# Mutating a minibinder against a streptococcal SIS domain protein

The target is an SIS domain-containing protein from Streptococcus.

Target sequence: MIDEVLGDVKNTIKLMKNVELDRIFSVLNKANNVIIYATGFTQNNFAKEFSKELFLFERPNFLLSGETDFSAISNMLNDEDLVIIISLSGNTPSIQETLKNLMLKQVSILGITEFGDSFLRQHSTYQLYYETSELEVNFKDSKSMSGLYVILILVARMYNLYRRQYKHKL

Starting binder sequence: FVRRLRRVLDRLIRELLDAPPDAPDADAAIKNAVAQLAWAEAEERAGDPRSRRRARRAARIMLIVVLRPVRAELERRERRRRRR

Here is the predicted structure of the unmutated complex.
């Protein structure tokens, strides 16, 4: 169990190193509205901390509490906005029509999922992946979310370093 | 519109102060709403058409995302009082 958690963190960091993070930080910095939506109980709790950290780092954002708000908000968004979607599988059926609409409106979408192909991957502008492993063999819903937490902490803190450098260039 | 939203939020904040929240999440929601509204007001004060449009869009999103949780907390507090 301890080795699986450590492995998930290491592999998640490896996956992040393959991503051009400066593109994500640029859109996060320049976006008019940043919308954050997480599917799942643990993902939503981590998203609350992520939203608060971004707020403290001078990136105001809207963390959504439900699918009804997500659909309603999507009608108000345009290509100046960024939507960050946190989903384990990336295949949550209830948001797929909203994702299609956002893509048609050219809204920037950052999808954060476990590693793999998914509907969210296919309908997002940017992707970040975390590694998962089961913490208990043969036990349902035992997937580790430690990789997700690491991604969100690193993104928020590295964004803060990015915006300080960007601010100097202005 | 941003001024109208400010008046609605101020009214809700005064209502919560008359019966202070006994849940930390409600207090945090109020503080976030005040801060987010201040940023929308700053955008509106910039005065150019793009900044005003951006402020109005943010205010509409804030109405849905922030004011609904504040109202829900007030309803939860009223239900708790009625059960006592």
């Amino acid at each position: 169990m301890i080795d699986e958690v450590l492995g998930d963190v290491k592999n998640t960091i490896k996956l992040m190193k393959n991503v051009e993070l400066d593109r994500i930080f640029s859109v996060l910095n320049k976006a008019n509205n940043v919308i954050i939506y997480a599917t799942g109980f643990t993902q939503n709790n981590f998203a609350k901390e992520f939203s608060k950290e971004l707020f403290l780092f001078e990136r105001p954002n809207f963390l959504l509490s439900g699918e009804t708000d997500f659909s309603a908000i999507s009608n108000m968004l345009n290509d100046e906005d960024l939507v960050i979607i946190i989903s384990l599988s990336g295949n949550t059926p209830s948001i797929q029509e909203t994702l299609k609409n956002l893509m048609l409106k050219q809204v920037s979408i950052l999808g954060i999922t476990e590693f793999g192909d998914s509907f969210l991957r296919q309908h997002s502008t940017y992707q970040l992946y975390y590694e998962t492993s089961e913490l208990e063999v043969n036990f349902k819903d035992s997937k580790s979310m430690s990789g997700l937490y690491v991604i969100l902490i690193l993104v928020a803190r590295m964004y803060n370093l990015y915006r300080r450098q960007y601010k100097h260039k202005l | 519109f941003v001024r109208r939203l400010r008046r609605v939020l101020d009214r809700l904040i005064r209502e919560l102060l008359d019966a202070p929240p006994d849940a930390p999440d409600a207090d945090a929601a109020i503080k976030n709403a005040v801060a987010q509204l201040a940023w929308a007001e700053a955008e509106e004060r910039a005065g150019d058409p793009r900044s005003r449009r951006r402020a109005r869009r943010a205010a509409r999103i804030m109405l849905i995302v922030v004011l609904r949780p504040v109202r829900a907390e007030l309803e939860r507090r009223e239900r708790r009082r009625r059960r006592r």

All structures and binding outcomes here come from computation, not measurement.

## R53A

R53A shortens an arginine in binder helix 3. Its contacts are unknown because the starting design cannot be placed reliably on the target. The predicted hold is neither tighter nor looser. Placement remains uncertain, and the starting design stays the parent, the design from which the next variant is made.

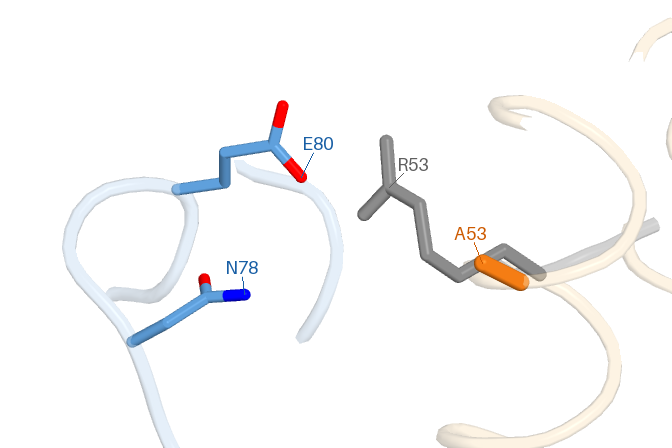
R53A near target N78 and E80, with the old side chain gray, the new one orange and target residues blue. The close-ups each come from a single predicted structure, whose polar contacts are dashed; the text follows the consensus of the predictions, so the two can differ.

## A58I/M62F

Both mutations put larger hydrophobic side chains on helix 3, where the parent has no dependable contacts. The pair is a predicted improvement and becomes the parent. Binder F62 packs against the target's own F62, while I58 grazes target N32, N33 and F62. Aromatic packing may help settle the binder, although this variant cannot separate the two mutations.

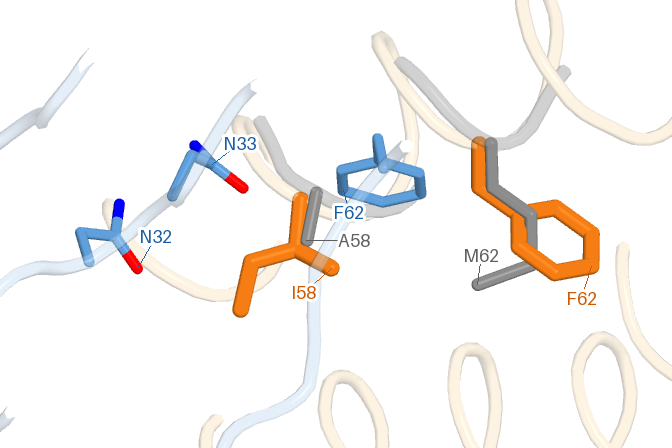
A58I/M62F with target N32, N33 and F62.

## L9F

L9, in binder helix 1, makes no consistent contact with the target. In the model, L9F strongly favors complex formation, and it is carried forward. F9 has no consistent target partner either, but contacts appear elsewhere: binder A28 meets target K52, binder N32 hydrogen-bonds to target N61, and binder R68 forms a salt bridge with target D69. The ring may act indirectly, by adjusting how the binder's helices sit together.

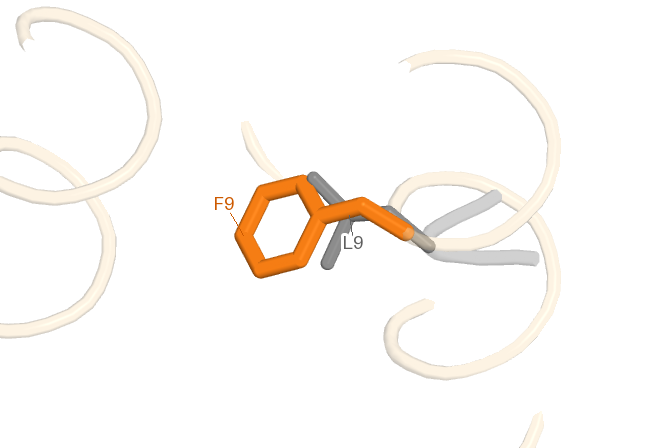
L9F, with no target residue near enough to draw.

## R57Y

Binder R57, in helix 3, forms salt bridges with target E80 and D81 and hydrogen-bonds to N78 and the M76 backbone. R57Y is predicted to underperform the parent by a wide margin. The binder no longer settles in a reliable position, probably because neutral tyrosine cannot replace arginine's charge pairing at this acidic patch.

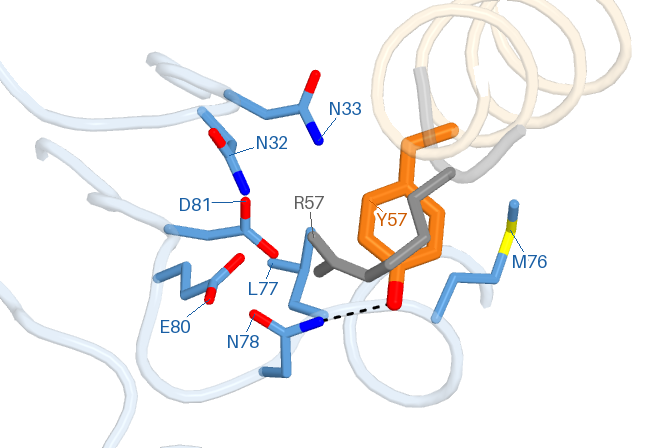
R57Y with target residues including M76, N78, E80 and D81.

## A35Y/R60M

Binder A35, in helix 2, rests against target F55 and P60, while R60, in helix 3, lies against target M76. The variant's predicted affinity is lower than the parent's. Y35 touches target E58 and P60 but leaves F55, and M60 still meets M76. Binder R54 and I58 gain contacts with target N32. Tyrosine may be too bulky for alanine's place, but either mutation could be responsible.

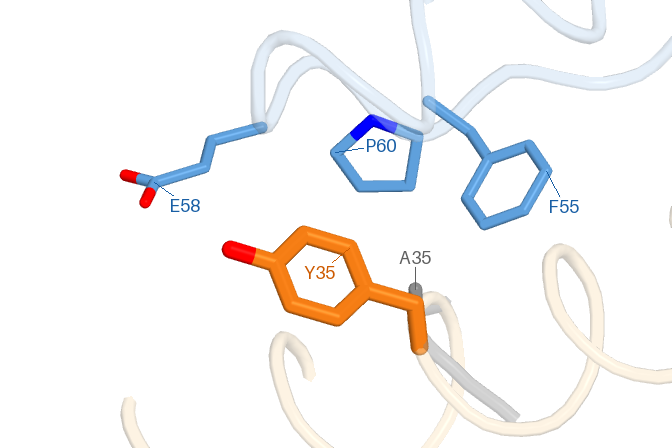
A35Y with target F55, E58 and P60.

## F62L

F62L puts a branched aliphatic side chain where the binder's ring meets target F62. The modelled interface is far less stable. The binder loses its defined placement, suggesting that hydrophobicity alone is insufficient and that the ring's size or flat face matters.

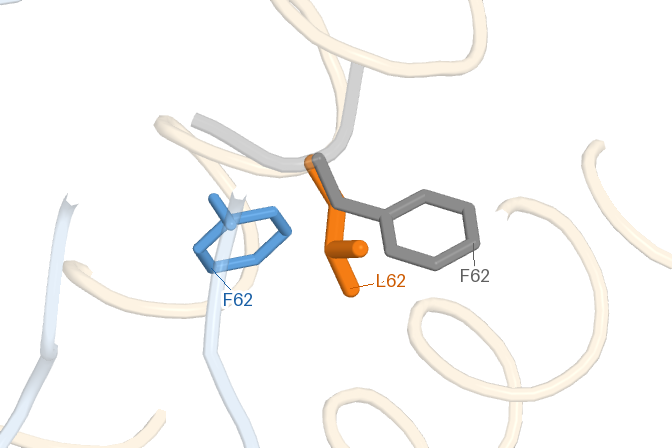
Binder F62L beside target F62.

## F62H

F62H exchanges that same partner of target F62 for a smaller, polar ring. The predicted hold is much looser. Again no reliable arrangement emerges, so the site seems to need a ring that is also broad and nonpolar.

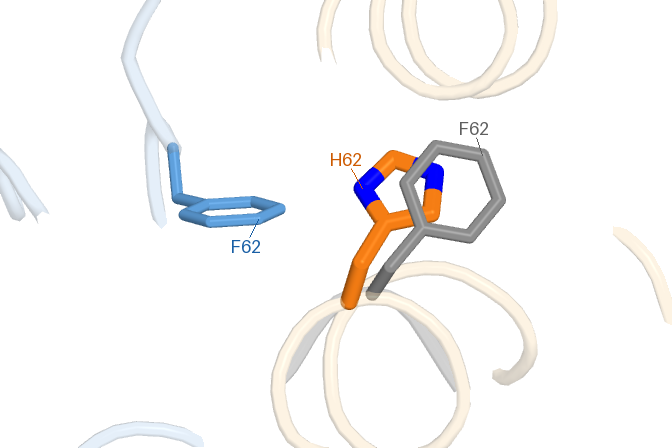
Binder F62H, laid onto the parent's pose, beside target F62.

## R57H/F62W

This pair changes both the arginine that bridges to target E80 and D81 and the ring against target F62. The computed result is a regression from the parent. H57 hydrogen-bonds to target N33 and D81 without forming salt bridges, and W62 still meets target F62. Nearby packing shifts: binder I61 leaves target N33 and I35, and binder R68 loses its bridge to D69. Lost charge, added bulk or both could account for the decline.

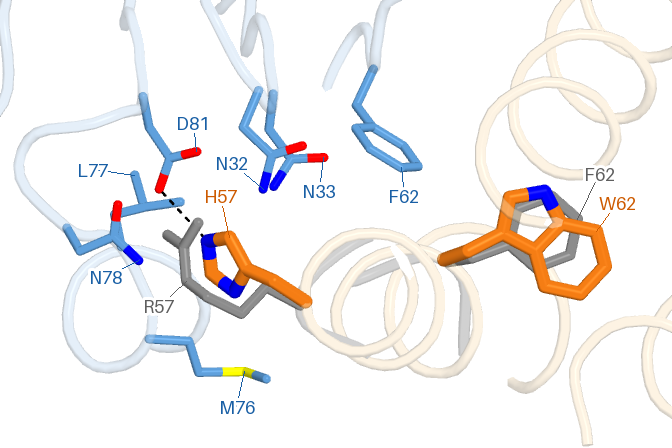
R57H/F62W with target residues including N33, F62, N78 and D81.

## Q36S

Binder Q36, in helix 2, lies across target P60, N61 and F62. Relative to the parent, Q36S is predicted to disfavor complex formation. Serine keeps only the contact with target F62, and the bridge from binder R68 to target D69 disappears. Glutamine's length is probably needed to cover this loop.

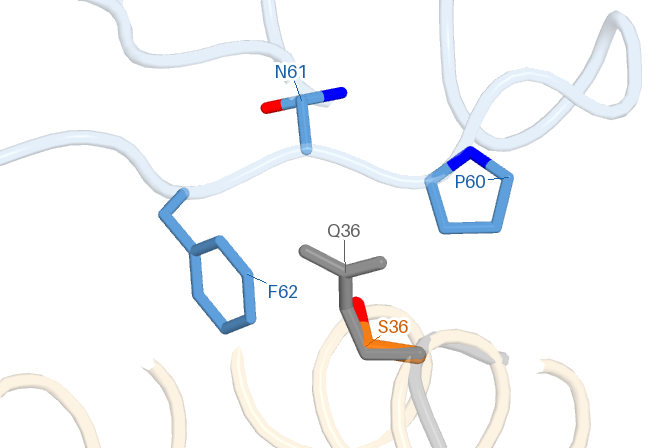
Q36S with target P60, N61 and F62.

## W39R

Binder W39, in helix 2, leans on target R59 and P60. W39R outperforms the parent in the prediction and is carried forward. Arginine keeps the P60 contact and hydrogen-bonds to both the side chain and backbone of target N32, while binder I64 gains contact with target A72. The new hydrogen bonds plausibly outweigh repulsion from the nearby positive charge of target R59.

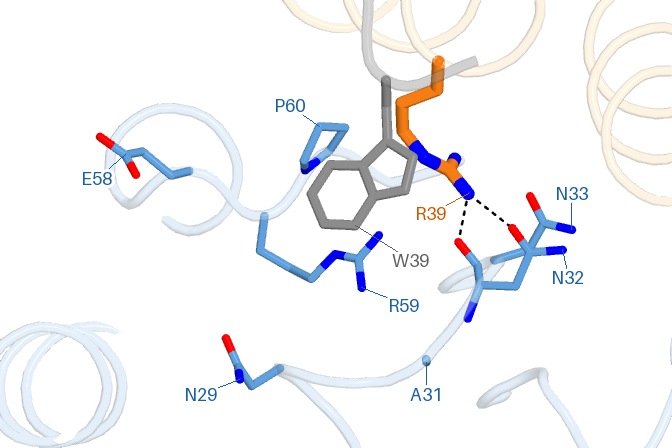
W39R with target residues including N32, R59 and P60.

## A28E

Binder A28, in helix 2, touches target K52. With A28E, the expected affinity is about the same, so the parent stays. Glutamate reaches target K52 and L56 but forms no salt bridge with the lysine, and binder R57 loses its bridge to target D81. Placing opposite charges close together apparently brings no net gain here.

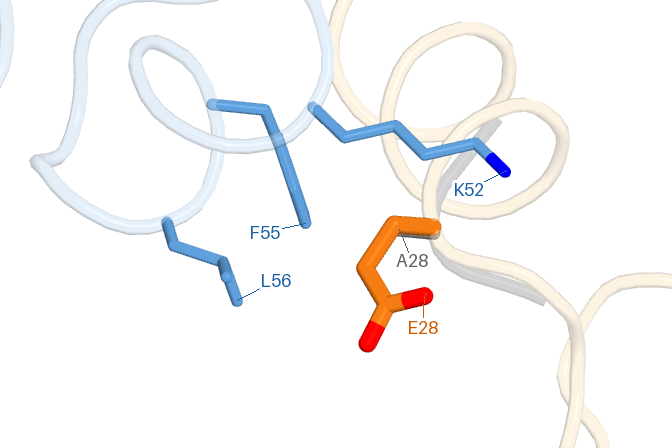
A28E with target K52, F55 and L56.

## A29G

The neighboring binder residue, A29, has no lasting target contact. After A29G, the modelled interface is about as stable as before, and the parent is retained. Glycine only brushes target K52, and binder R57 again loses its D81 bridge. Position 29 seems to contribute little directly.

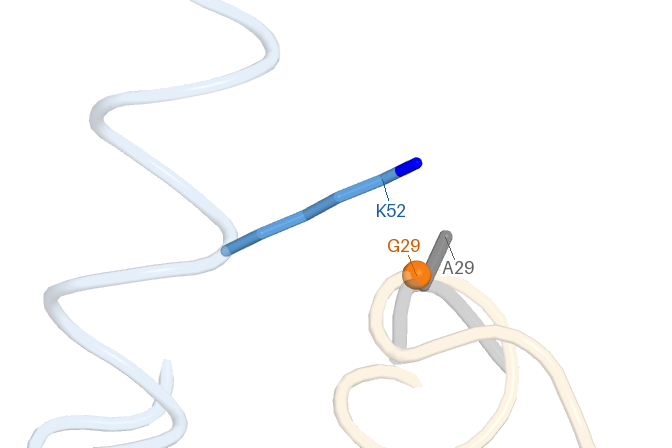
A29G beside target K52.

## A28Y

A28Y puts a large ring in place of the methyl group touching target K52. The predicted hold is essentially unchanged, and alanine stays. Tyrosine spreads over target K52, F55 and L56, but the added contacts do not explain the flat result. As with glutamate, covering more of this helix brings no evident benefit.

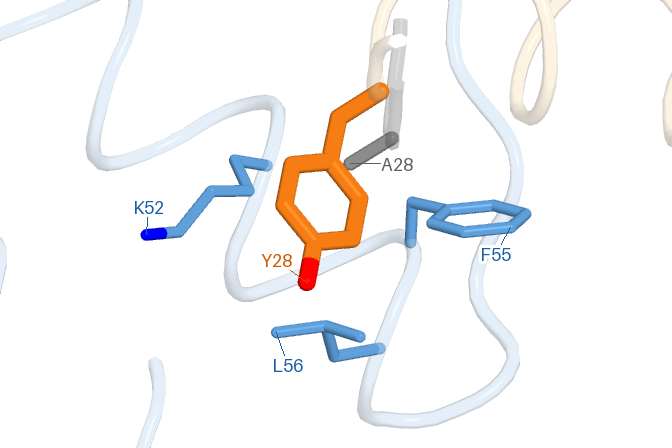
A28Y with target K52, F55 and L56.

## V65F

Binder V65, in helix 3, sits against target F62 and L64. V65F is a predicted step back from the parent. The ring instead contacts target D69, A72, I73 and M76. Binder I61 loses target I35 and I73, and binder R54 loses its salt bridge to target E80. The larger side chain probably disrupts its neighbors' fit.

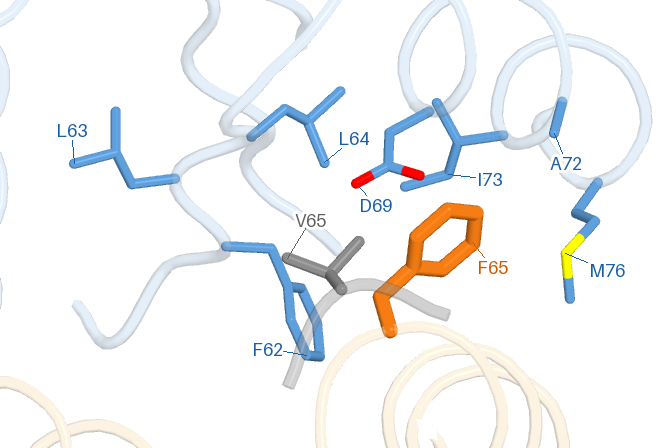
V65F with target residues including F62, L64, D69, A72, I73 and M76.

## R39M/F62V

Binder R39 hydrogen-bonds to target N32 and touches P60, while binder F62 meets target F62. In the model, R39M/F62V strongly disfavors complex formation. M39 keeps the P60 contact without the hydrogen bonds, and V62 still touches target F62. Binder N32 also loses a hydrogen bond to target N61, and binder A35 and I61 lose some packing. Removing the ring likely hurts, as F62L suggests, but each mutation's share is unknown.

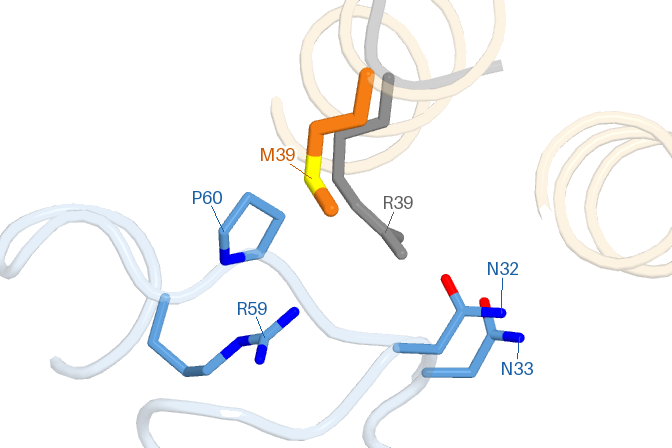
R39M with target N32, N33, R59 and P60.

## R60N

Binder R60 lies against target M76. R60N roughly matches the parent in the prediction and is not carried forward. Asparagine keeps the M76 contact, though binder R57 loses its D81 bridge. Neither length nor positive charge appears essential at position 60.

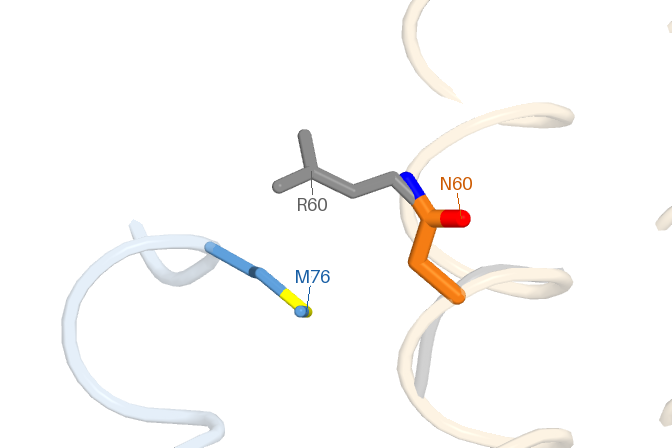
R60N beside target M76.

## What the predictions favor

The best design is L9F/W39R/A58I/M62F, with a confidently modelled interface and far better predicted binding than the start.

Final binder sequence: FVRRLRRVFDRLIRELLDAPPDAPDADAAIKNAVAQLARAEAEERAGDPRSRRRARRIARIFLIVVLRPVRAELERRERRRRRR

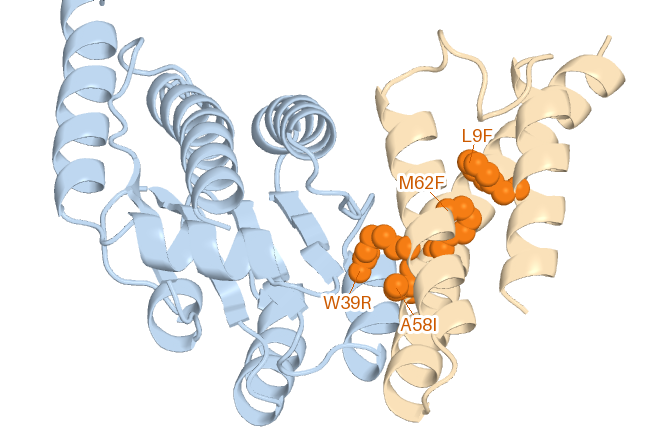
The final complex, with the target pale blue, the binder pale orange and the mutated side chains as orange spheres.

On binder helix 3, the predictions favor a closely fitted hydrophobic face. Phenylalanine at 62 meets target F62, and I61, I64, V65 and V66 extend the packing across a patch that includes target I35, F62, L64, I73 and M76. Beside it, target E80 and D81 favor positive partners, notably binder R57, joined at E80 by R50 and R54.

On helix 2, they favor polar side chains that reach the target's loops: binder N32 and Q36 hydrogen-bond to target N61, and R39 to target N32. Binder K31 and A35 rest on target F55. Away from the interface, phenylalanine is strongly preferred to leucine at 9, while positions 28, 29 and 60 can change without much predicted effect.

The predictions argue against smaller or polar replacements for binder F62, removing the charge at 57, shortening Q36, and adding bulk at 65 or, less certainly, at 35.